# A nanobody on the helical face of a LuxR-family regulator

The surface this nanobody covers is mostly helical, with hydrophobic side chains lying among amides and charged groups. It belongs to a LuxR-family transcriptional regulator from Phascolarctobacterium succinatutens.

Target sequence: MEKAIEKKLESVDPDSYQMFIDNLATLTPKEEDIFNLYVQGCSTKDIISQLGITENTLKYHNKNIYSKLGVKTRKELLQYIELMRNAEH

Starting nanobody: QVQLVESGGGLVRTGGSLRLSCAASGSTSDINFFKWYRQAPGLQREWIATIFRHQPPQYASSVEGRFTGSRENEETVYLYLNNLEPEDTAVYYCEVFILRQAAFYWGQGTQVTVSS

Predicted structure:
């Protein structure tokens, strides 16, 4: 699973990745909290529990985060996070 | 920007305890959490704990109840390893993510060896 994800990340469009990086600065404080929980590997259930929000509230924030970062899905968001982690190696 | 130094590892007998530390140098206002991982020879790296700034720590089921994390300050966290077993033998690493820098940081790790 994890190695297959890493292989897919190697084919990411460089311009899309740069837009993702540049737009991290546009996240609101609540969106930063959620983003950081994704970075640490939290599931949707974990995020809902830790932040004391509803699933629908998380979906709302996720859509805003996705729009700002130029991704379409949670899977794509996680792919970019993993690319960011691997770019430091 | 940020450098991490893990320390506190060593050789300990089964049933013993150790305190690991992870010290960050650089900007501490950007560190929301520290993650602890370990890697035993021939195995994949395993997440074991996350120490948050303002939330209770989280633990992997493999160490829950035996390991306890705490945050000393914005720059330093501890991981208390209790009731150690030979299976806990590994190099223990600490990792942070700094959102404003879009960057991950980690150190070279600290070796923990648990003898029978």
């Amino acid at each position: 699973m994890e190695k297959a994800i890493e292989k897919k990340l190697e084919s990411v469009d460089p311009d899309s990745y740069q837009m993702f990086i540049d737009n991290l600065a546009t996240l609101t404080p609540k969106e930063e909290d959620i983003f950081n929980l994704y970075v640490q590997g939290c599931s949707t259930k974990d995020i809902i529990s830790q932040l004391g929000i509803t699933e629908n509230t998380l979906k709302y924030h996720n859509k805003n985060i996705y729009s700002k970062l130029g991704v379409k899905t949670r899977k794509e968001l996680l792919q970019y996070i993993e690319l960011m982690r691997n770019a430091e190696h | 920007q940020v450098q991490l130094v893990e320390s506190g590892g060593g050789l300990v007998r089964t049933g013993g305890s150790l305190r690991l530390s992870c010290a960050a140098s650089g900007s501490t206002s950007d560190i929301n959490f520290f993650k602890w991982y370990r890697q035993a020879p021939g195995l994949q790296r395993e997440w074991i704990a996350t120490i948050f700034r303002h939330q209770p720590p989280q633990y992997a089921s493999s160490v829950e109840g035996r390991f306890t994390g705490s945050r000393e300050n914005e720059e330093t966290v501890y991981l208390y390893l209790n009731n150690l077993e030979p299976e806990d033998t590994a190099v223990y690493y600490c990792e942070v993510f700094i959102l404003r820098q879009a960057a991950f940081y980690w150190g070279q790790g600290t070796q923990v060896t648990v003898s029978s």

Residues are numbered sequentially along each chain, not by an antibody scheme. At the start, the binder's CDR1 and CDR2 loops lie against the helix carrying target N36, L37, V39 and Q40, while CDR3 reaches across to target I21, L24, M84 and R85. Each round makes one or more swaps in the running best and is compared with it. All structures and outcomes here are computed predictions, and none has been checked by experiment.

## The central helix and its flanks

Round 1 makes Q55→T/L99→A. In CDR2, Q55 only grazes target L37, Q50 and L51, while L99 in CDR3 rests against target L24, E32 and F35. Predicted affinity rises, and both swaps are carried forward.

T55 settles against target D33 and L51, whereas A99 keeps only a light touch on target L24 and F35. Elsewhere, binder N32 gains hydrogen bonds to target E32 and N36, and binder F52 picks up target N36. Target Q40 loses its packing with binder F33 and its backbone hydrogen bond to binder K35. Shorter side chains may let the loops seat differently, but this round cannot divide the credit.

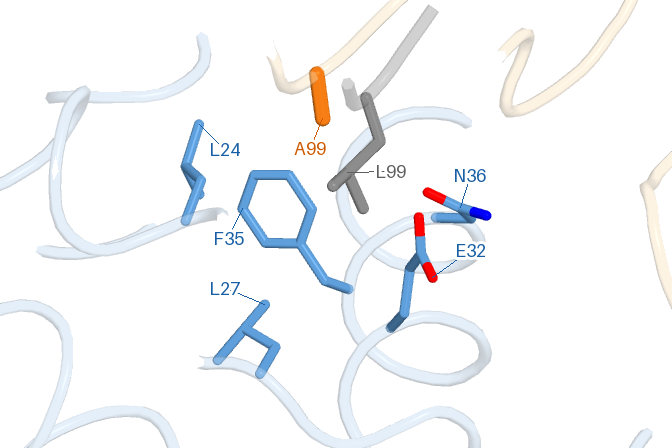
L99→A, with the old side chain in gray, the new one in orange, and target L24, L27, E32, F35 and N36 in blue. Dashes in these pictures mark polar contacts in a single prediction; only those that persist from model to model count as bonds in the text.

Round 2 changes CDR3 with E95→Y/A99→W. E95 forms a salt bridge with target R85, and A99 brushes target L24 and F35. The pair is predicted to be severely damaging. The variant cannot be placed reliably on the target, so its contacts are unknown. Removing the charge pair or forcing a large indole into position 99 could each be responsible.

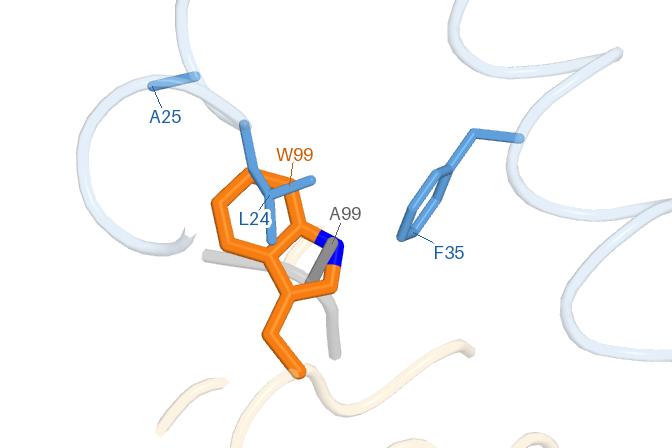
A99→W beside target L24, A25 and F35.

In round 3, T50→A/F97→H replaces a CDR2 threonine that hydrogen-bonds to target Q40 and a CDR3 ring that lies against target F35, V39 and M84. The variant scores below the running best. The binder adopts a different pose, in which A50 has no lasting contact and H97 meets target L24 and M84. Plausible causes are the missing hydroxyl and a more polar ring on a hydrophobic patch.

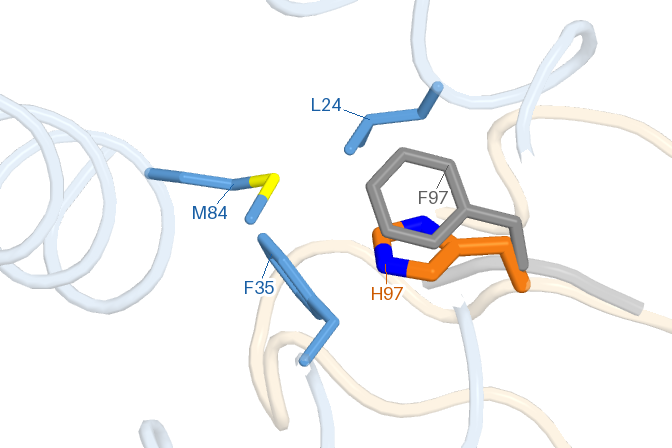
F97→H near target L24, F35 and M84, with the old binder laid onto the new pose.

## CDR2 and the surface around target L37

Round 4 tries T55→S/P56→L. T55 sits against target D33 and L51, and P56 makes a backbone hydrogen bond to target Q50. The calculation disfavors the pair. L56 keeps that bond, but S55 only skims the threonine's partners. Losing the threonine methyl group may loosen the packing, and losing proline may make the loop more flexible.

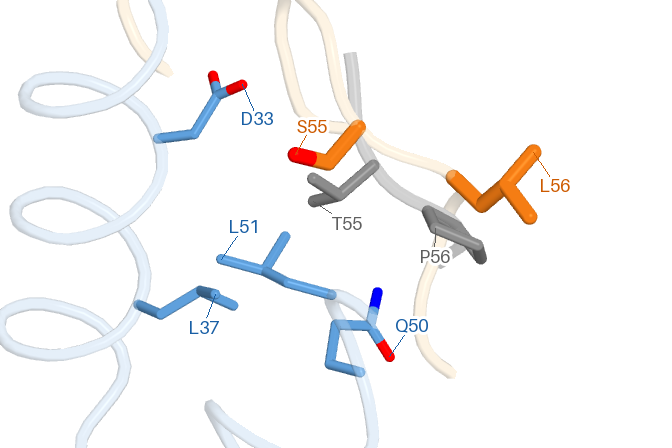
T55→S/P56→L with target D33, L37, Q50 and L51.

Round 5 makes the single swap F52→W, at a ring that covers target N36, L37 and Q40. Predicted affinity falls sharply, and no dependable pose emerges. Tryptophan is also aromatic, so the likely difficulty is shape: its fused rings may not fit where a phenyl group lies against the helix.

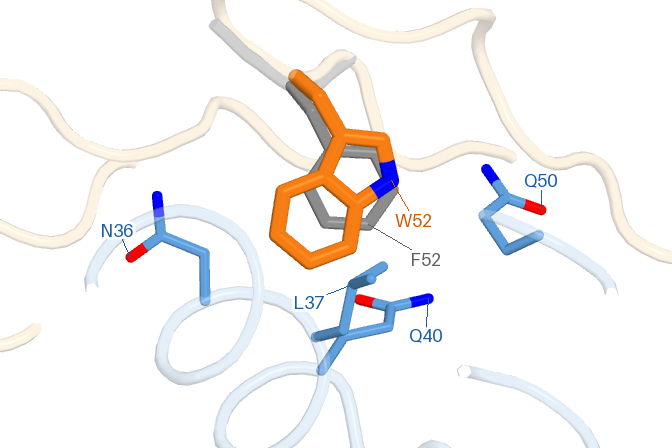
F52→W laid onto the earlier pose, near target N36, L37, Q40 and Q50.

Round 6, F52→D/F104→R, exchanges that same ring along with a CDR3 phenylalanine that contacts target V39, M84 and R85. This variant scores far below the running best and has no trustworthy placement. Both swaps put charges where rings were packed, which probably carries a cost in shedding water. R104 could also repel target R85.

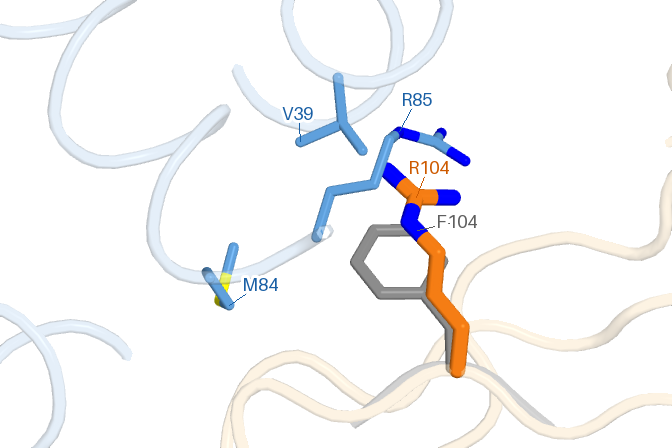
F104→R laid onto the earlier pose, beside target V39, M84 and R85.

In round 7, T55→A removes the hydroxyl and methyl groups from the side chain touching target D33 and L51. The swap is predicted to be damaging. A55 loses target D33 and scarcely reaches L51. As with the serine in round 4, this suggests that a residue smaller than threonine leaves the site underfilled.

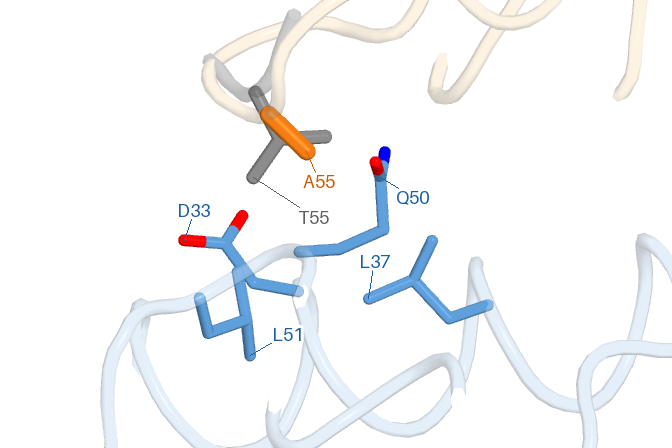
T55→A among target D33, L37, Q50 and L51.

Round 8 moves next door with H54→K. The histidine lies against target D33 and hydrogen-bonds to it. The swap is predicted to be tolerated, scoring about level with the running best, which keeps H54. The pose changes, and K54 finds no steady partner even though its charge could complement an aspartate. The contacts do not explain why the outcome is unchanged.

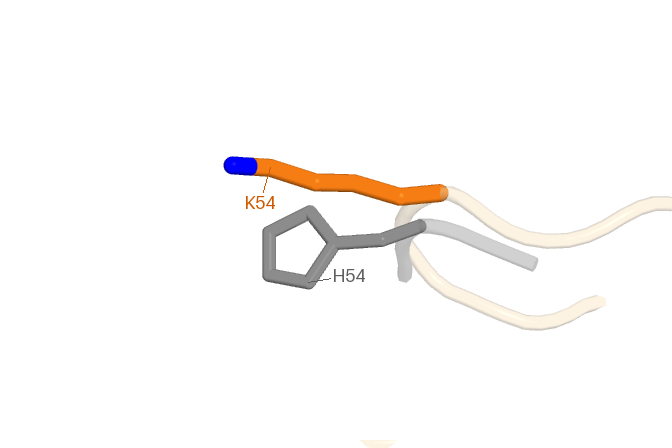
H54→K, with the old binder laid onto the new pose.

## The patch around target V39 and M84

Round 9 combines F52→Y/F97→W. F52 lies over target N36, L37 and Q40, and F97 over target F35, V39 and M84. The calculation strongly disfavors the combination and yields no reliable pose. Both replacements stay aromatic while adding bulk and a polar group, which closely fitted sites may not accommodate. Their separate effects are unknown.

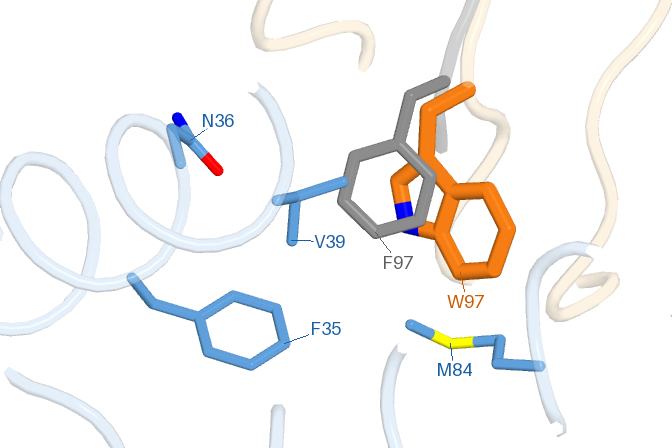
F97→W laid onto the earlier pose, with target F35, N36, V39 and M84.

Round 10, F33→W/F104→I, alters rings that share a partner: F33 in CDR1 touches target V39, as does F104, which also meets target M84 and R85. Predicted affinity falls steeply, leaving the binder without a well-defined position. Tryptophan may crowd the helix, or branched isoleucine may be a poor substitute for a flat ring.

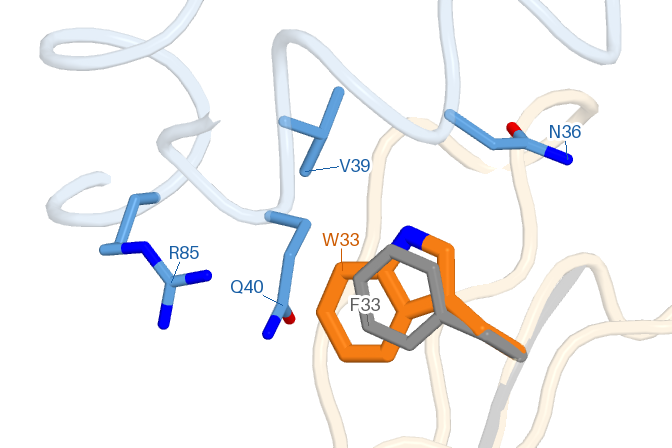
F33→W laid onto the earlier pose, near target N36, V39, Q40 and R85.

In round 11, A102→R replaces a CDR3 methyl group nestled against target I21 and M84. The swap is predicted to be highly damaging. No new contacts can be assigned with confidence, but a long, charged side chain seems ill suited to a compact hydrophobic site.

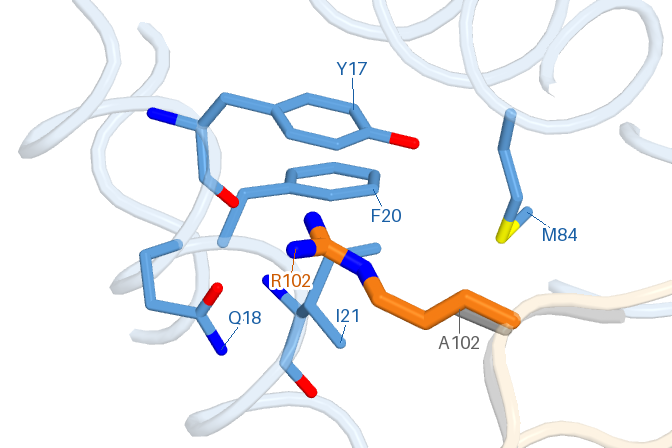
A102→R laid onto the earlier pose, among target Y17, Q18, F20, I21 and M84.

Round 12 makes F33→S/F104→E, again at the rings that meet target V39 and, for F104, target M84 and R85. The variant scores far below the running best, and its pose is uncertain. Glutamate could in principle pair with target R85, but any such benefit appears too small to offset the loss of both rings.

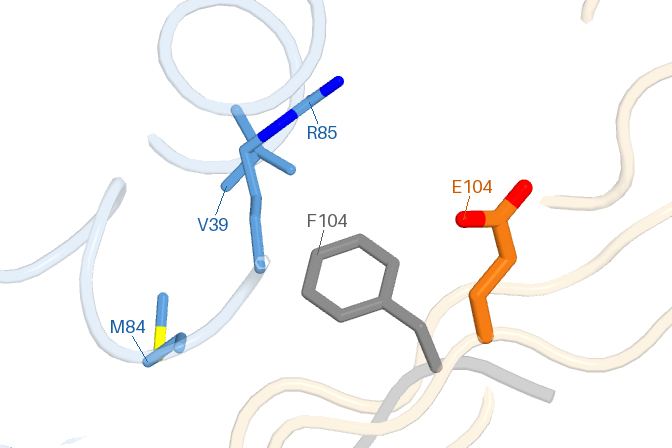
F104→E with target V39, M84 and R85.

## The CDR2 edge near target Q50

Round 13 introduces Q58→M. The glutamine hydrogen-bonds to target Q40 and Q50 and also rests against the latter. The swap is predicted to be advantageous, and M58 joins the running best.

Methionine gives up those hydrogen bonds, stays against target Q50 and reaches target C42 in a loop. Binder K35 also loses a hydrogen bond to target Q40. Polar groups can bond to water in the unbound state, so their net contribution is often small, and here a flexible nonpolar side chain may be worth more.

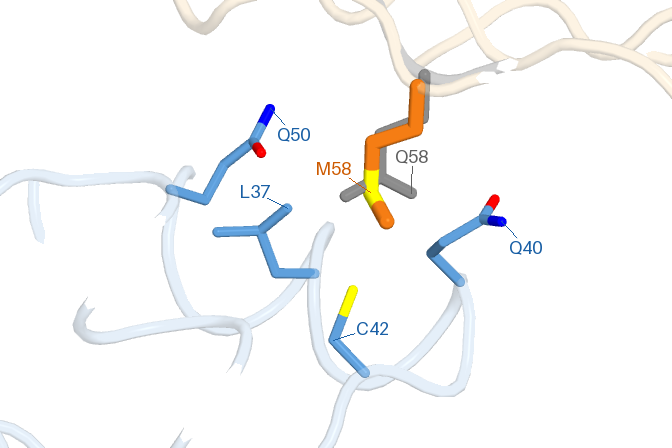
Q58→M beside target L37, Q40, C42 and Q50.

Round 14 tests T55→F at the threonine contacting target D33 and L51. Predicted affinity falls a long way. F55 touches target D33, L37, Q50 and L51, so the extent of contact does not explain the result. The ring may strain the loop or screen the carboxylate of target D33 from water.

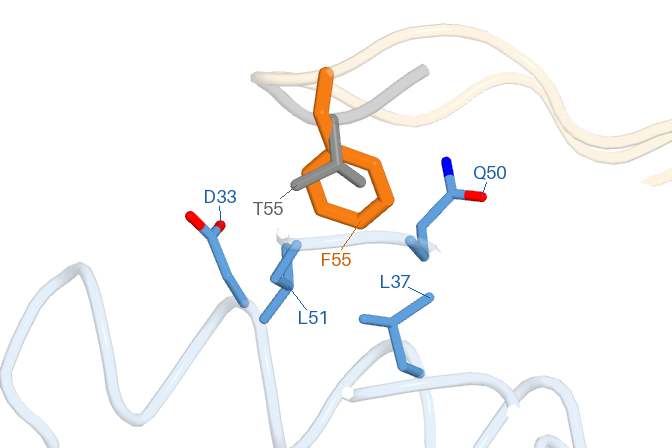
T55→F with target D33, L37, Q50 and L51.

## CDR3 beside target I21 and L24

In round 15, A102→P changes the alanine lying against target I21 and M84. The calculation favors the swap, and it is carried forward.

P102 keeps the same partners. Binder R100 gains contact with target A25, while binder N32 loses its hydrogen bond to target E32, and binder K35 and W47 no longer rest on target Q40. Proline is compact and nonpolar, unlike the arginine tried here, and it restricts the backbone, so it may hold CDR3 in a suitable shape.

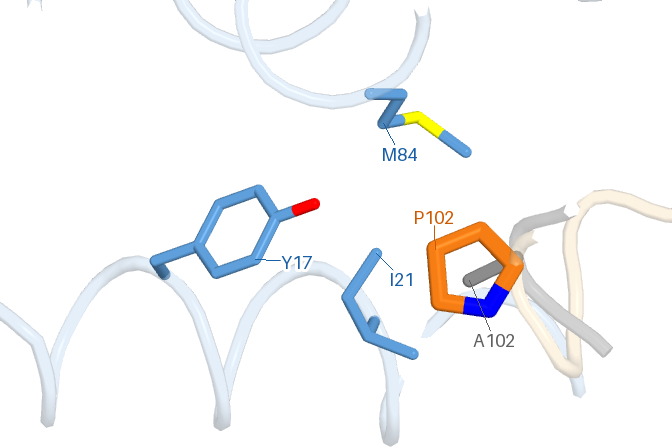
A102→P near target Y17, I21 and M84.

Round 16 makes A99→L, restoring the starting residue where alanine now sits against target F35. The variant scores below the running best, so A99 stays.

Leucine again contacts target L24, E32 and F35. Binder K35 and W47 regain target Q40, and binder E95 forms its salt bridge with target R85. However, binder N32 loses a backbone hydrogen bond to target N36, binder T55 leaves target D33, and binder R100 leaves target A25. This isolated swap suggests that, in this background, bulk at position 99 disturbs the seating of the loops.

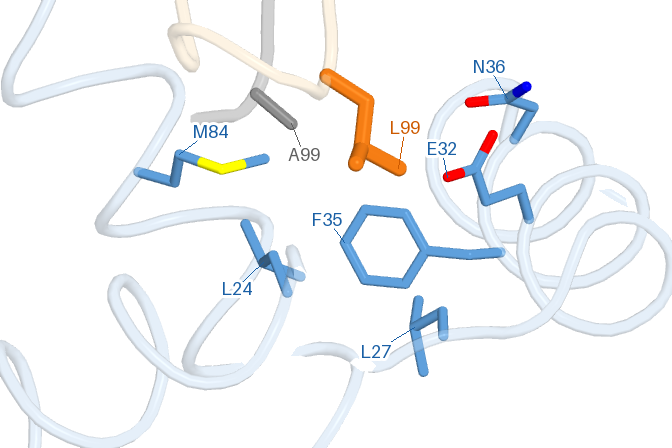
A99→L among target L24, L27, E32, F35, N36 and M84.

## The whole interface

The best design is the one from round 15. It carries Q55→T/Q58→M/L99→A/A102→P, scores far above the start and has a confidently predicted interface.

Final nanobody: QVQLVESGGGLVRTGGSLRLSCAASGSTSDINFFKWYRQAPGLQREWIATIFRHTPPMYASSVEGRFTGSRENEETVYLYLNNLEPEDTAVYYCEVFIARQPAFYWGQGTQVTVSS

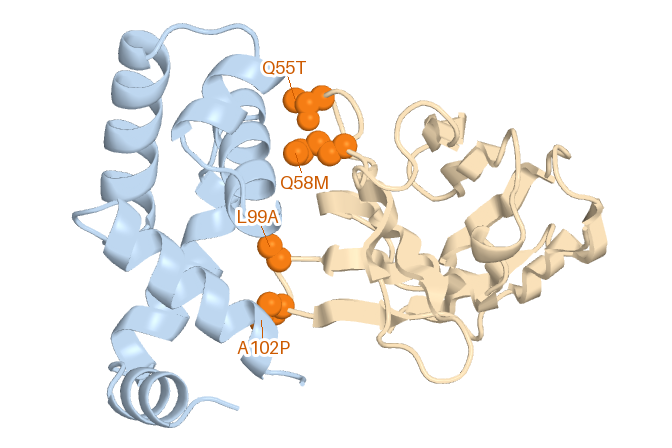
The final complex, with the target in pale blue, the binder in pale orange and the side chains that differ from the start as orange spheres.

The predictions favor a core of binder phenylalanines: F33 on target N36 and V39, F52 on target N36, L37 and Q40, F97 on target V39 and M84, and F104 on target R85. Every variant that alters one is disfavored, although only F52 is tested alone. Around them, binder N32, T50, H54 and the P56 backbone hydrogen-bond to target N36, Q40, D33 and Q50, respectively, with lysine tolerated at position 54.

Beyond this core, the calculation prefers a binder with a small branched threonine at 55, a flexible nonpolar methionine at 58, a short alanine at 99 and a compact proline at 102. It argues against enlarging the core rings or replacing them with charges, shrinking T55 or making it aromatic, adding bulk at 99, and placing a long charged residue at 102. On this target, predicted affinity appears to depend more on how well each side chain fits than on how much it touches.